Side-chain replacements in a minibinder against YbeY

A phenylalanine on a strand of endoribonuclease YbeY, from a Gammaproteobacteria bacterium, offers its ring to a cluster of nonpolar side chains on a 63-residue minibinder. All structures and binding effects described here are predicted by computation, and none is an experimental measurement.

Target sequence: MALDPKTEVEPDSYTPHPNNEVWVEFGALTENLDAQQVTAWVEAARASRTGTVCVRFVGEEEGRSLNSRFRKIFDATNVLAFPAHEKGILGDIAICIPTAAQEALNQGKSLTSHLAHLVVHGTLHLCGYDHNMVEEAEKMEAREAQVLRTFGFDDPYNQNG

Starting binder sequence: RRVRLRSSSLSEEARRALREDPEEGARDLARFLASFGFTVEPSPEEAARALLRGEEVELEVDR

Here is the predicted structure of the unmutated complex.
Amino acid sequence: MALDPKTEVEPDSYTPHPNNEVWVEFGALTENLDAQQVTAWVEAARASRTGTVCVRFVGEEEGRSLNSRFRKIFDATNVLAFPAHEKGILGDIAICIPTAAQEALNQGKSLTSHLAHLVVHGTLHLCGYDHNMVEEAEKMEAREAQVLRTFGFDDPYNQNG
Amino acid sequence: RRVRLRSSSLSEEARRALREDPEEGARDLARFLASFGFTVEPSPEEAARALLRGEEVELEVDR
Repeated sequence: MALDPKTEVEPDSYTPHPNNEVWVEFGALTENLDAQQVTAWVEAARASRTGTVCVRFVGEEEGRSLNSRFRKIFDATNVLAFPAHEKGILGDIAICIPTAAQEALNQGKSLTSHLAHLVVHGTLHLCGYDHNMVEEAEKMEAREAQVLRTFGFDDPYNQNG
Repeated sequence: RRVRLRSSSLSEEARRALREDPEEGARDLARFLASFGFTVEPSPEEAARALLRGEEVELEVDR
């Protein structure tokens, strides 16, 4: 049974925050994207799940010897989710900005909306959602669209093959 | 801290690259992950073998 409660009770002024920090690391320049936006996306996607999340945005680095084979790893997944098993930590999400920008262009969407989708997607993976089976994929995609809609973003799964 | 990479996160092309040249593929994978701040454990070669077996591998986060 999936437990997806809407969690927001108005916090009292002095309730200590649970173990649910979001850390955002910008390893490369991103256009007007700030940590508060990313945090809001993670918090909406994770809902009542606790545990620290670290979101890492990286750019393409000149001089790094990336084999074309492994560039396709990154192109194929768009976002990498790295679950943790440590108490109090959900895990890490890694997003390559140049790849995400190209995907946004190809899909006719803004980079910001695409990054929101990737962050939400990665966060749901950290929360245990999966898309290995058709039923699981539909459930995960519906949750992604629901979360993104609260920020005014279109359903990312309305795509033409 | 420690996080995990599942074999299912790899594309078909990445799996093929690891099978065709496991030693070079392992080094390339390690370099790719290092660009995000992750270090493969216990070694790139063991990590590549585990991924080809469909297993998870552990990564050390240098943050």

That phenylalanine is target F82, surrounded at the start by binder V3, L5, L33, F38 and L59. The binder's first strand makes a backbone hydrogen bond to target P83, while its helices meet a helical stretch carrying target R69, F70, I73 and F74. Each round modifies the baseline, meaning the best design so far, and is ranked against it.

Round 1 combines R4Y in the first strand with F38M in a loop, and the design ranks far higher. Tyrosine keeps the backbone hydrogen bond to target P83 and the packing against H85, but loses arginine's hydrogen bond to H85. Methionine stays against target F82 and D92 without phenylalanine's contact with R56. An aromatic neighbour may suit the histidine, or a flexible chain may fit better beside F82, but the effects cannot be separated. Both replacements enter the baseline.

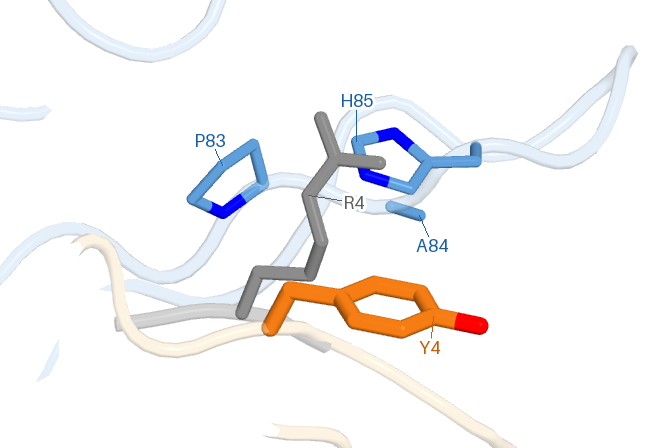
Binder R4Y beside target P83, A84 and H85, with the old side chain in gray, the new one in orange and target residues in blue. These views use one predicted model apiece and draw its polar contacts as dashes; the text counts only contacts that most of the models share.

Round 2 makes S35A in the second helix, and the ranking is about level. Serine and alanine both only graze target V58 and L66, so the hydroxyl appears to contribute little in this pose. Binder F36 picks up target I95 without evident benefit. The baseline keeps serine.

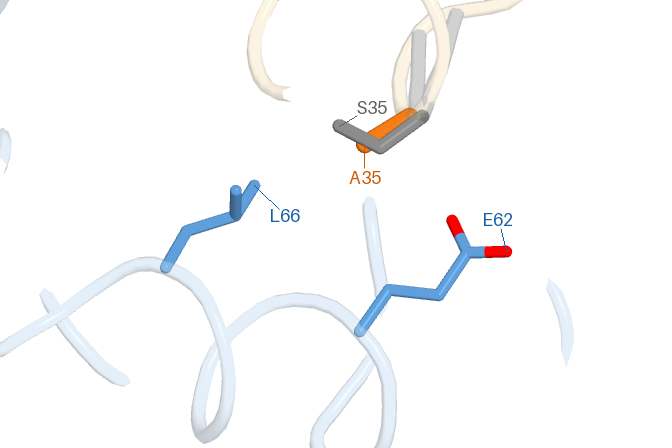
Binder S35A with target E62 and L66.

In round 3, R63K at the binder's C-terminus ranks lower. Arginine lies against target W23 and E25 and forms a salt bridge with the latter, whereas lysine merely brushes R56. Binder L5 also loses target F82, and binder L10 and S11 lose F74. Since the charge is unchanged, the flat guanidinium group may be what suits this tryptophan and glutamate pair. Arginine stays.

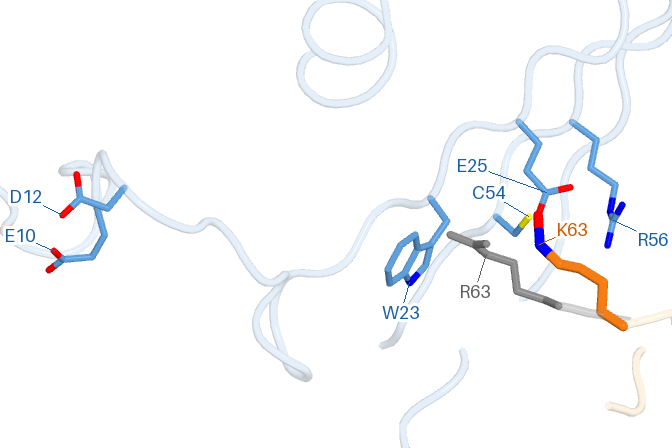
Binder R63K among target W23, E25, C54 and R56.

Round 4 puts V3E in the first strand, and the result ranks far lower. Valine rests on target F82. Glutamate reaches F82, P83, A84, G91 and D92, but brings its negative charge close to that of D92. Repulsion and the cost of stripping water from a carboxylate probably outweigh the wider contact. The replacement is dropped.

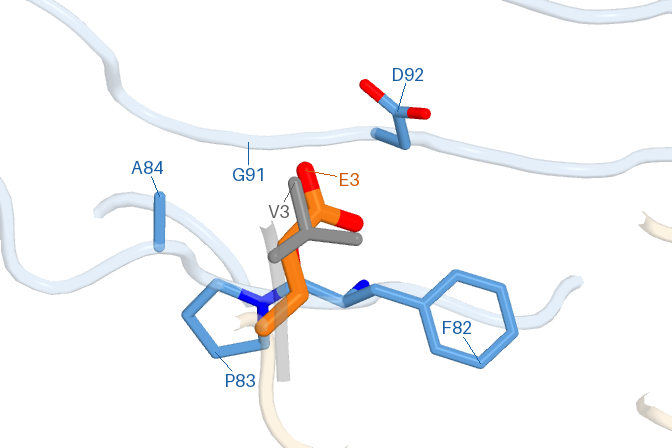
Binder V3E with target F82, P83, A84, G91 and D92.

With L29Y in the second helix, round 5 ranks lower. The baseline leucine has only a glancing contact with target F74, and tyrosine has an equally faint one with F70. The larger ring gains no real packing, though the contacts do not explain the decline. Leucine is retained.

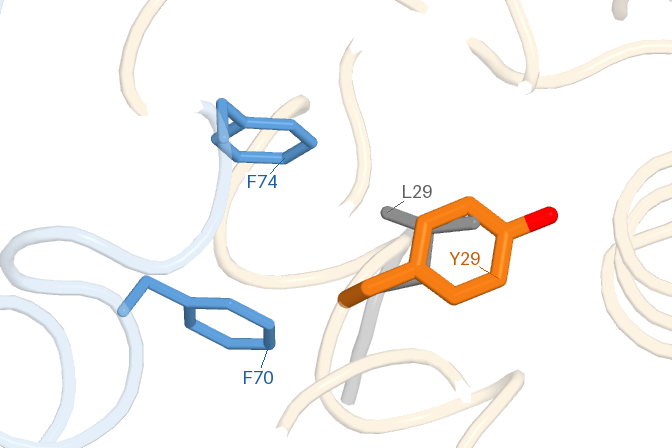
Binder L29Y near target F70 and F74.

Round 6 introduces S11K in the loop before the first helix and ranks far lower. Serine hydrogen-bonds to the backbone of target K72, pairs its own backbone with that of I73, and sits against F74. With lysine, the binder cannot be placed reliably on the target. A long, positive side chain may be hard to fit so close to the target backbone and K72. The baseline is unchanged.

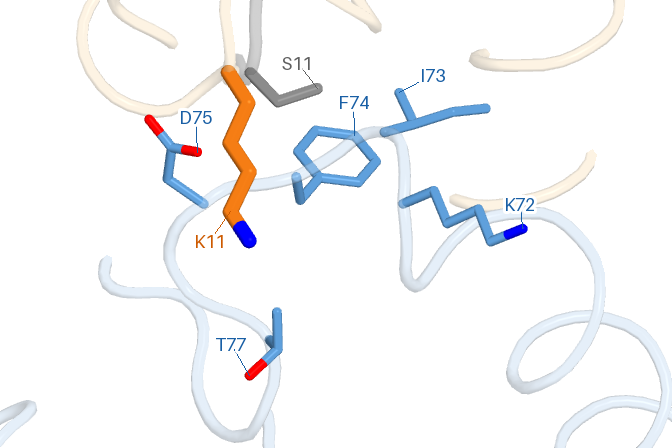
Binder S11K, laid onto the earlier design's pose, with target K72, I73, F74, D75 and T77.

The loop replacement E56R ranks far lower in round 7. Glutamate makes a hydrogen bond to target H85, which arginine hardly reaches. Losing that acceptor is a plausible cause, although reversing the charge also comes with changes elsewhere: binder S11 leaves target F74, and binder E24 gains a salt bridge to target R69. Glutamate stays at position 56.

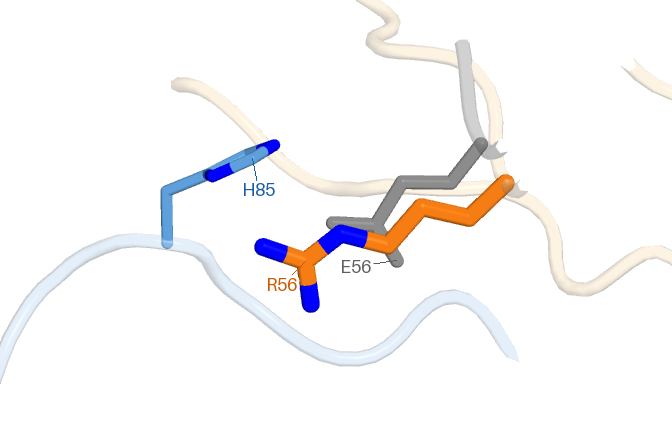
Binder E56R next to target H85.

Round 8 tries V61Y in the second strand, which ranks far lower. Valine only skims target R56 and D92. Tyrosine settles against D92, while binder M38 loses its own contact there and binder S11 loses target F74. The ring may be crowding its neighbours out of place, and it is not carried forward.

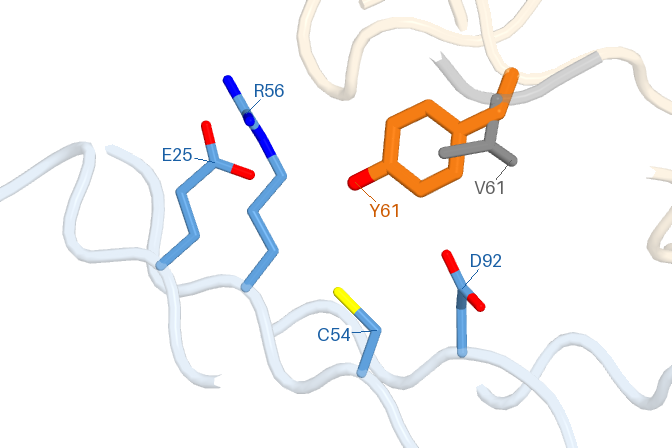
Binder V61Y with target E25, C54, R56 and D92.

Round 9 makes the loop replacement S11P, and the design ranks higher. Serine's hydrogen bonds to target K72 and I73 and its contact with F74 give way to proline packing against I73. The pose shifts, bringing binder E13 onto target I73 and binder A17 onto R69 and F70, while binder R6 leaves target P83. The serine hydrogen bonds are evidently dispensable. A compact, rigid residue may help seat the first helix in a way that lysine cannot. P11 joins the baseline.

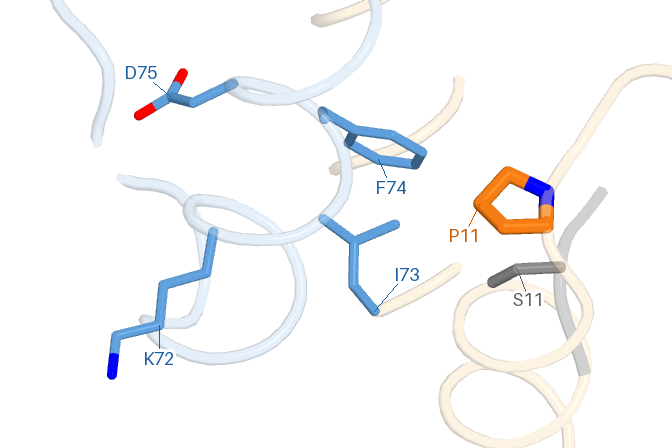
Binder S11P beside target K72, I73, F74 and D75.

Round 10 pairs Y4L with A17K and ranks far lower. Leucine preserves tyrosine's backbone bond to target P83 and its contact with H85. In the first helix, lysine trades alanine's contacts with target R69 and F70 for I73, and the salt bridge from binder E20 to R69 disappears. A bulky cation near R69 is a reasonable suspect, but binder E56 also loses its hydrogen bond to target H85, so Y4L may share the blame. Neither is kept.

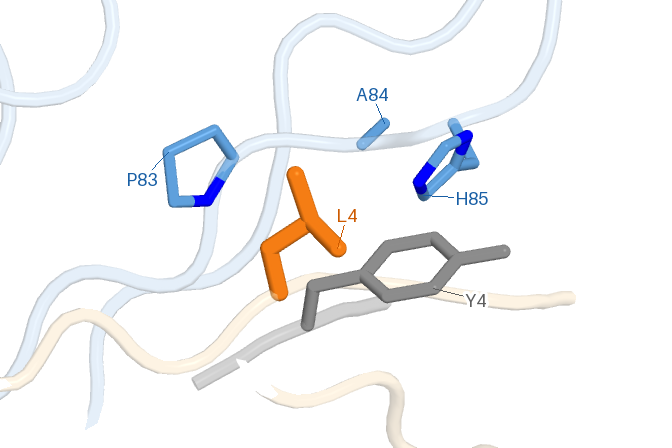
Binder Y4L with target P83, A84 and H85.

In round 11, the loop replacement S9V ranks lower. Serine lightly touches target L80 and A81, while valine finds no consistent partner despite those nonpolar neighbours. Binder E13 moves from target I73 to K72, and binder S35 loses target E62. The branched side chain may alter the loop's shape. Serine remains.

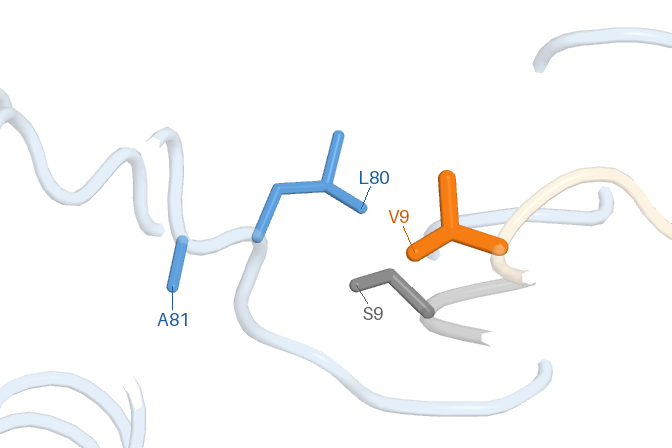
Binder S9V near target L80 and A81.

Round 12 places G25Y in the second helix, and it ranks far lower. Glycine scarcely meets target F70, and tyrosine does little more with I73. Binder D28 gains a salt bridge to target R69, but the packing by binder E13 and A17 that arrived with P11 is lost. The ring plausibly takes up room that the first helix needs to approach the target. Glycine stays.

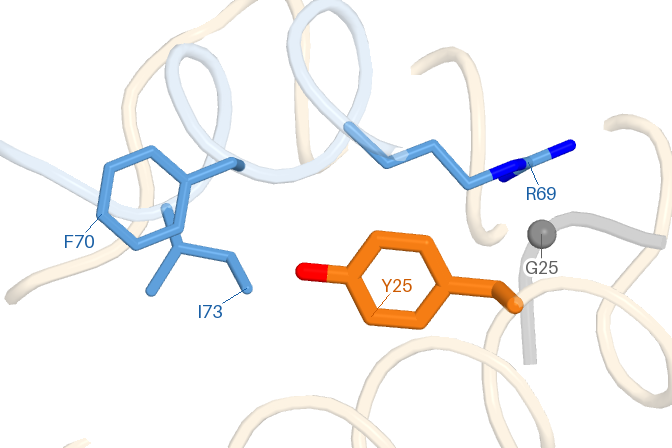
Binder G25Y with target R69, F70 and I73.

Together, D28N and F32N in the second helix rank far lower in round 13. Position 28 keeps its contact with target F70 but gives up its charge. At position 32, a ring lying against target F74 and L80 becomes a small amide touching L66 and F74. Poorer coverage of this hydrophobic patch is a likely cost, though it cannot be separated from the lost charge. Both replacements are discarded.

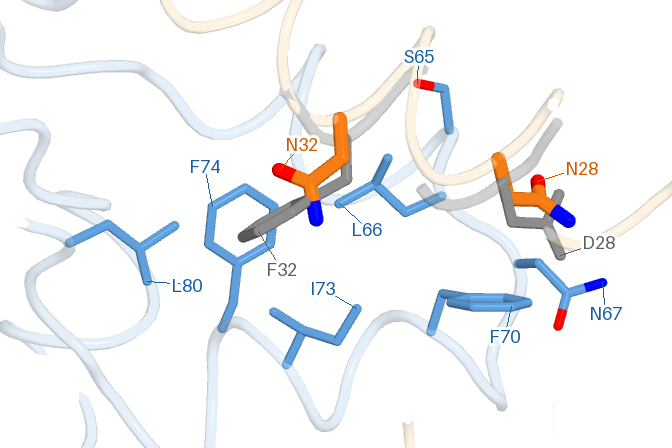
Binder F32N and D28N among target L66, N67, F70, I73, F74 and L80.

Round 14 combines R31E in the second helix with L59R in the second strand, and the pair ranks far lower. In the baseline, R31 just brushes target S65 and L66, while L59 rests on F82. The variant has no dependable pose from which to read contacts. A charge in the nonpolar cluster around F82 could be responsible, but R31E is not tested alone. The baseline stands.

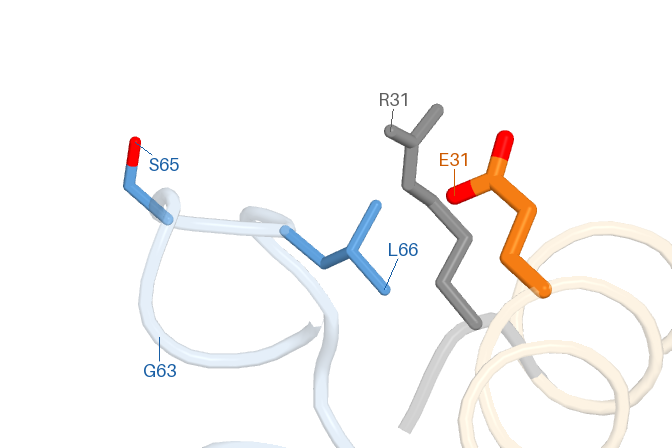
Binder R31E with target G63, S65 and L66.

For round 15, L5V in the first strand and E20K in the first helix give a design that ranks far lower. Beforehand, L5 contacts target F82 and E20 forms a salt bridge with R69. Afterwards, the binder's placement is too uncertain to interpret. Valine may fall short of the ring, lysine may repel the arginine, or both. Neither is adopted.

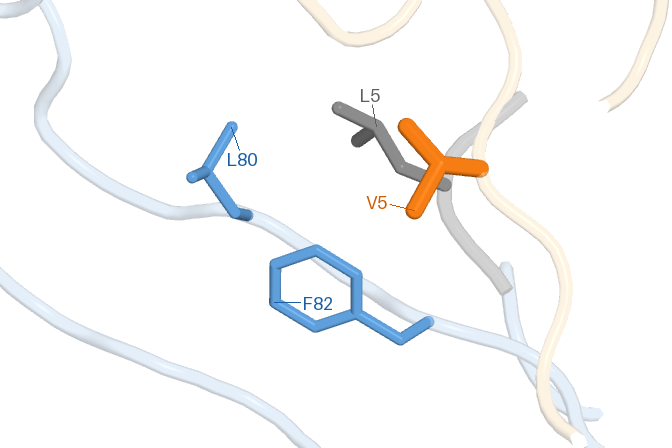
Binder L5V near target L80 and F82.

Round 16 makes S35A on the baseline containing P11, and it ranks higher. Serine now lies against target E62, and alanine keeps that contact while adding F74. The same replacement is neutral in round 2, where this position hardly meets the target. The shifted pose seems to give a small, nonpolar, helix-favoring residue a useful surface to rest on. A35 is carried forward.

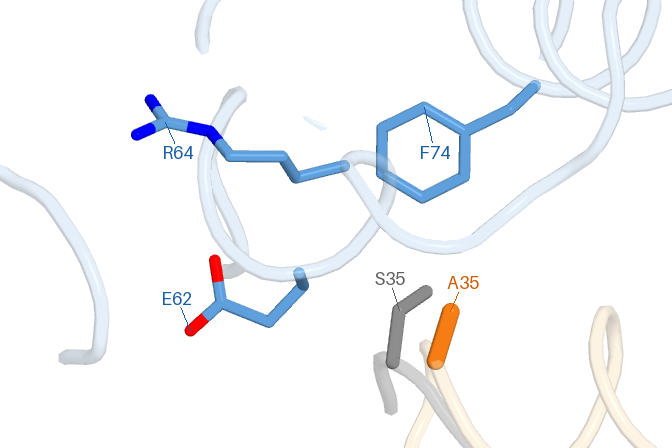
Binder S35A with target E62, R64 and F74.

In round 17, D28K in the second helix ranks far lower. Aspartate hydrogen-bonds to target N67 and lies against F70. Lysine touches both, but loses the hydrogen bond and puts a positive charge near target R69. Binder A17 and E20 both lose their hold on that arginine, suggesting that repulsion disturbs the surrounding patch. Aspartate is retained.

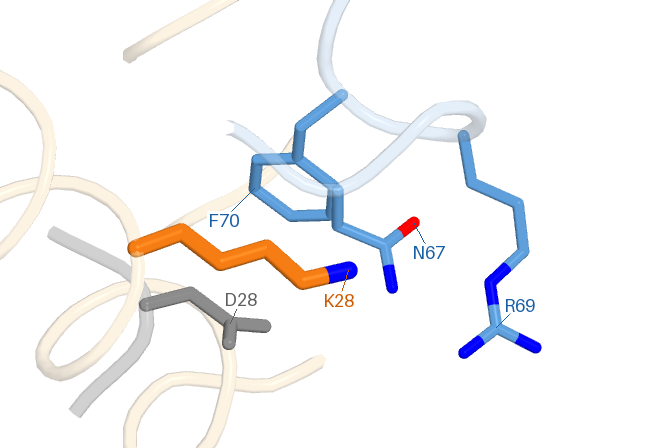
Binder D28K beside target N67, R69 and F70.

Round 18 shortens a second-strand side chain with L59A, and the design ranks far lower. Leucine reaches target F82, whereas alanine makes no lasting target contact. A new backbone hydrogen bond between binder D62 and target R56 does not compensate. This single replacement suggests that position 59 needs nonpolar bulk, which also fits the result with arginine in round 14. Leucine stays.

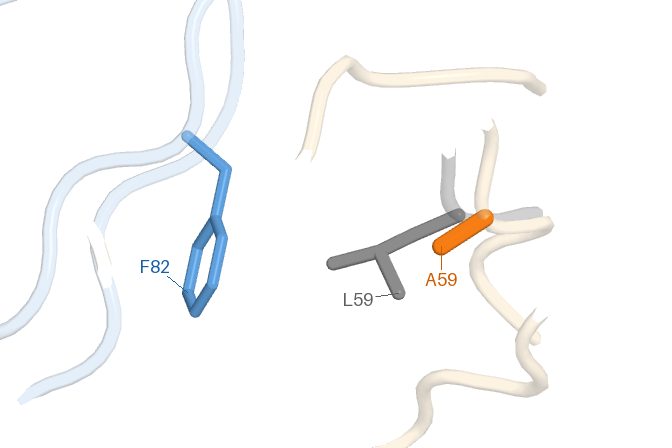
Binder L59A with target F82.

The best design overall is the one from round 16. It carries R4Y, S11P, S35A and F38M, ranks far higher than the start, and has a confidently predicted interface.

Final binder sequence: RRVYLRSSSLPEEARRALREDPEEGARDLARFLAAFGMTVEPSPEEAARALLRGEEVELEVDR

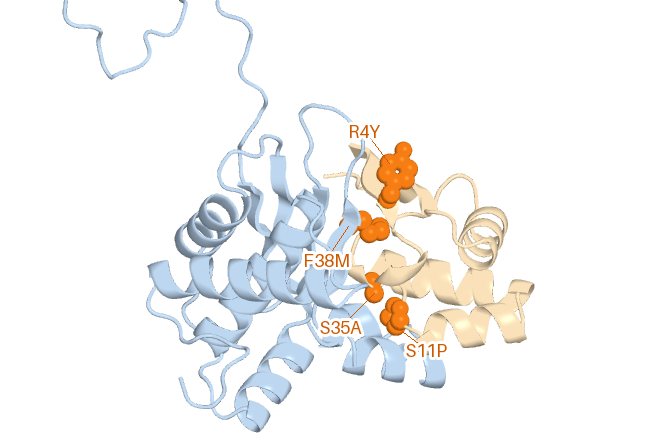
The whole final complex, with the target in pale blue, the binder in pale orange and side chains that differ from the start as orange spheres.

The predictions favor a binder that encloses target F82 in nonpolar side chains, here V3, L5, L33, M38 and L59. The clearest evidence is for an uncharged residue at position 3 and enough bulk at 59. Beside this cluster, binder Y4 pairs its backbone with target P83 and lies against H85, while binder E56 supplies a hydrogen-bond acceptor for that histidine. Y4 and M38 are supported only as a pair. Binder R1 forms a salt bridge with target D92, and arginine is preferred to lysine at binder position 63.

On the target's helical stretch, the predictions favor close hydrophobic packing edged with acidic residues. Binder F32 and F36 provide aromatic cover around target F74 and L80, and binder P11 sits against I73. Small residues at binder positions 14, 17, 25 and 35 appear to let the helices approach closely. Binder E13 and E20 pair with target R69, and binder D28 hydrogen-bonds to N67.

The changes to avoid, for predicted binding, are positive charge near target R69, negative charge beside target D92, thinner packing around target F82, and added bulk at binder positions 9, 25, 29 and 61, where larger side chains add little contact. A small replacement that is neutral in one pose can be worth trying again once the pose moves.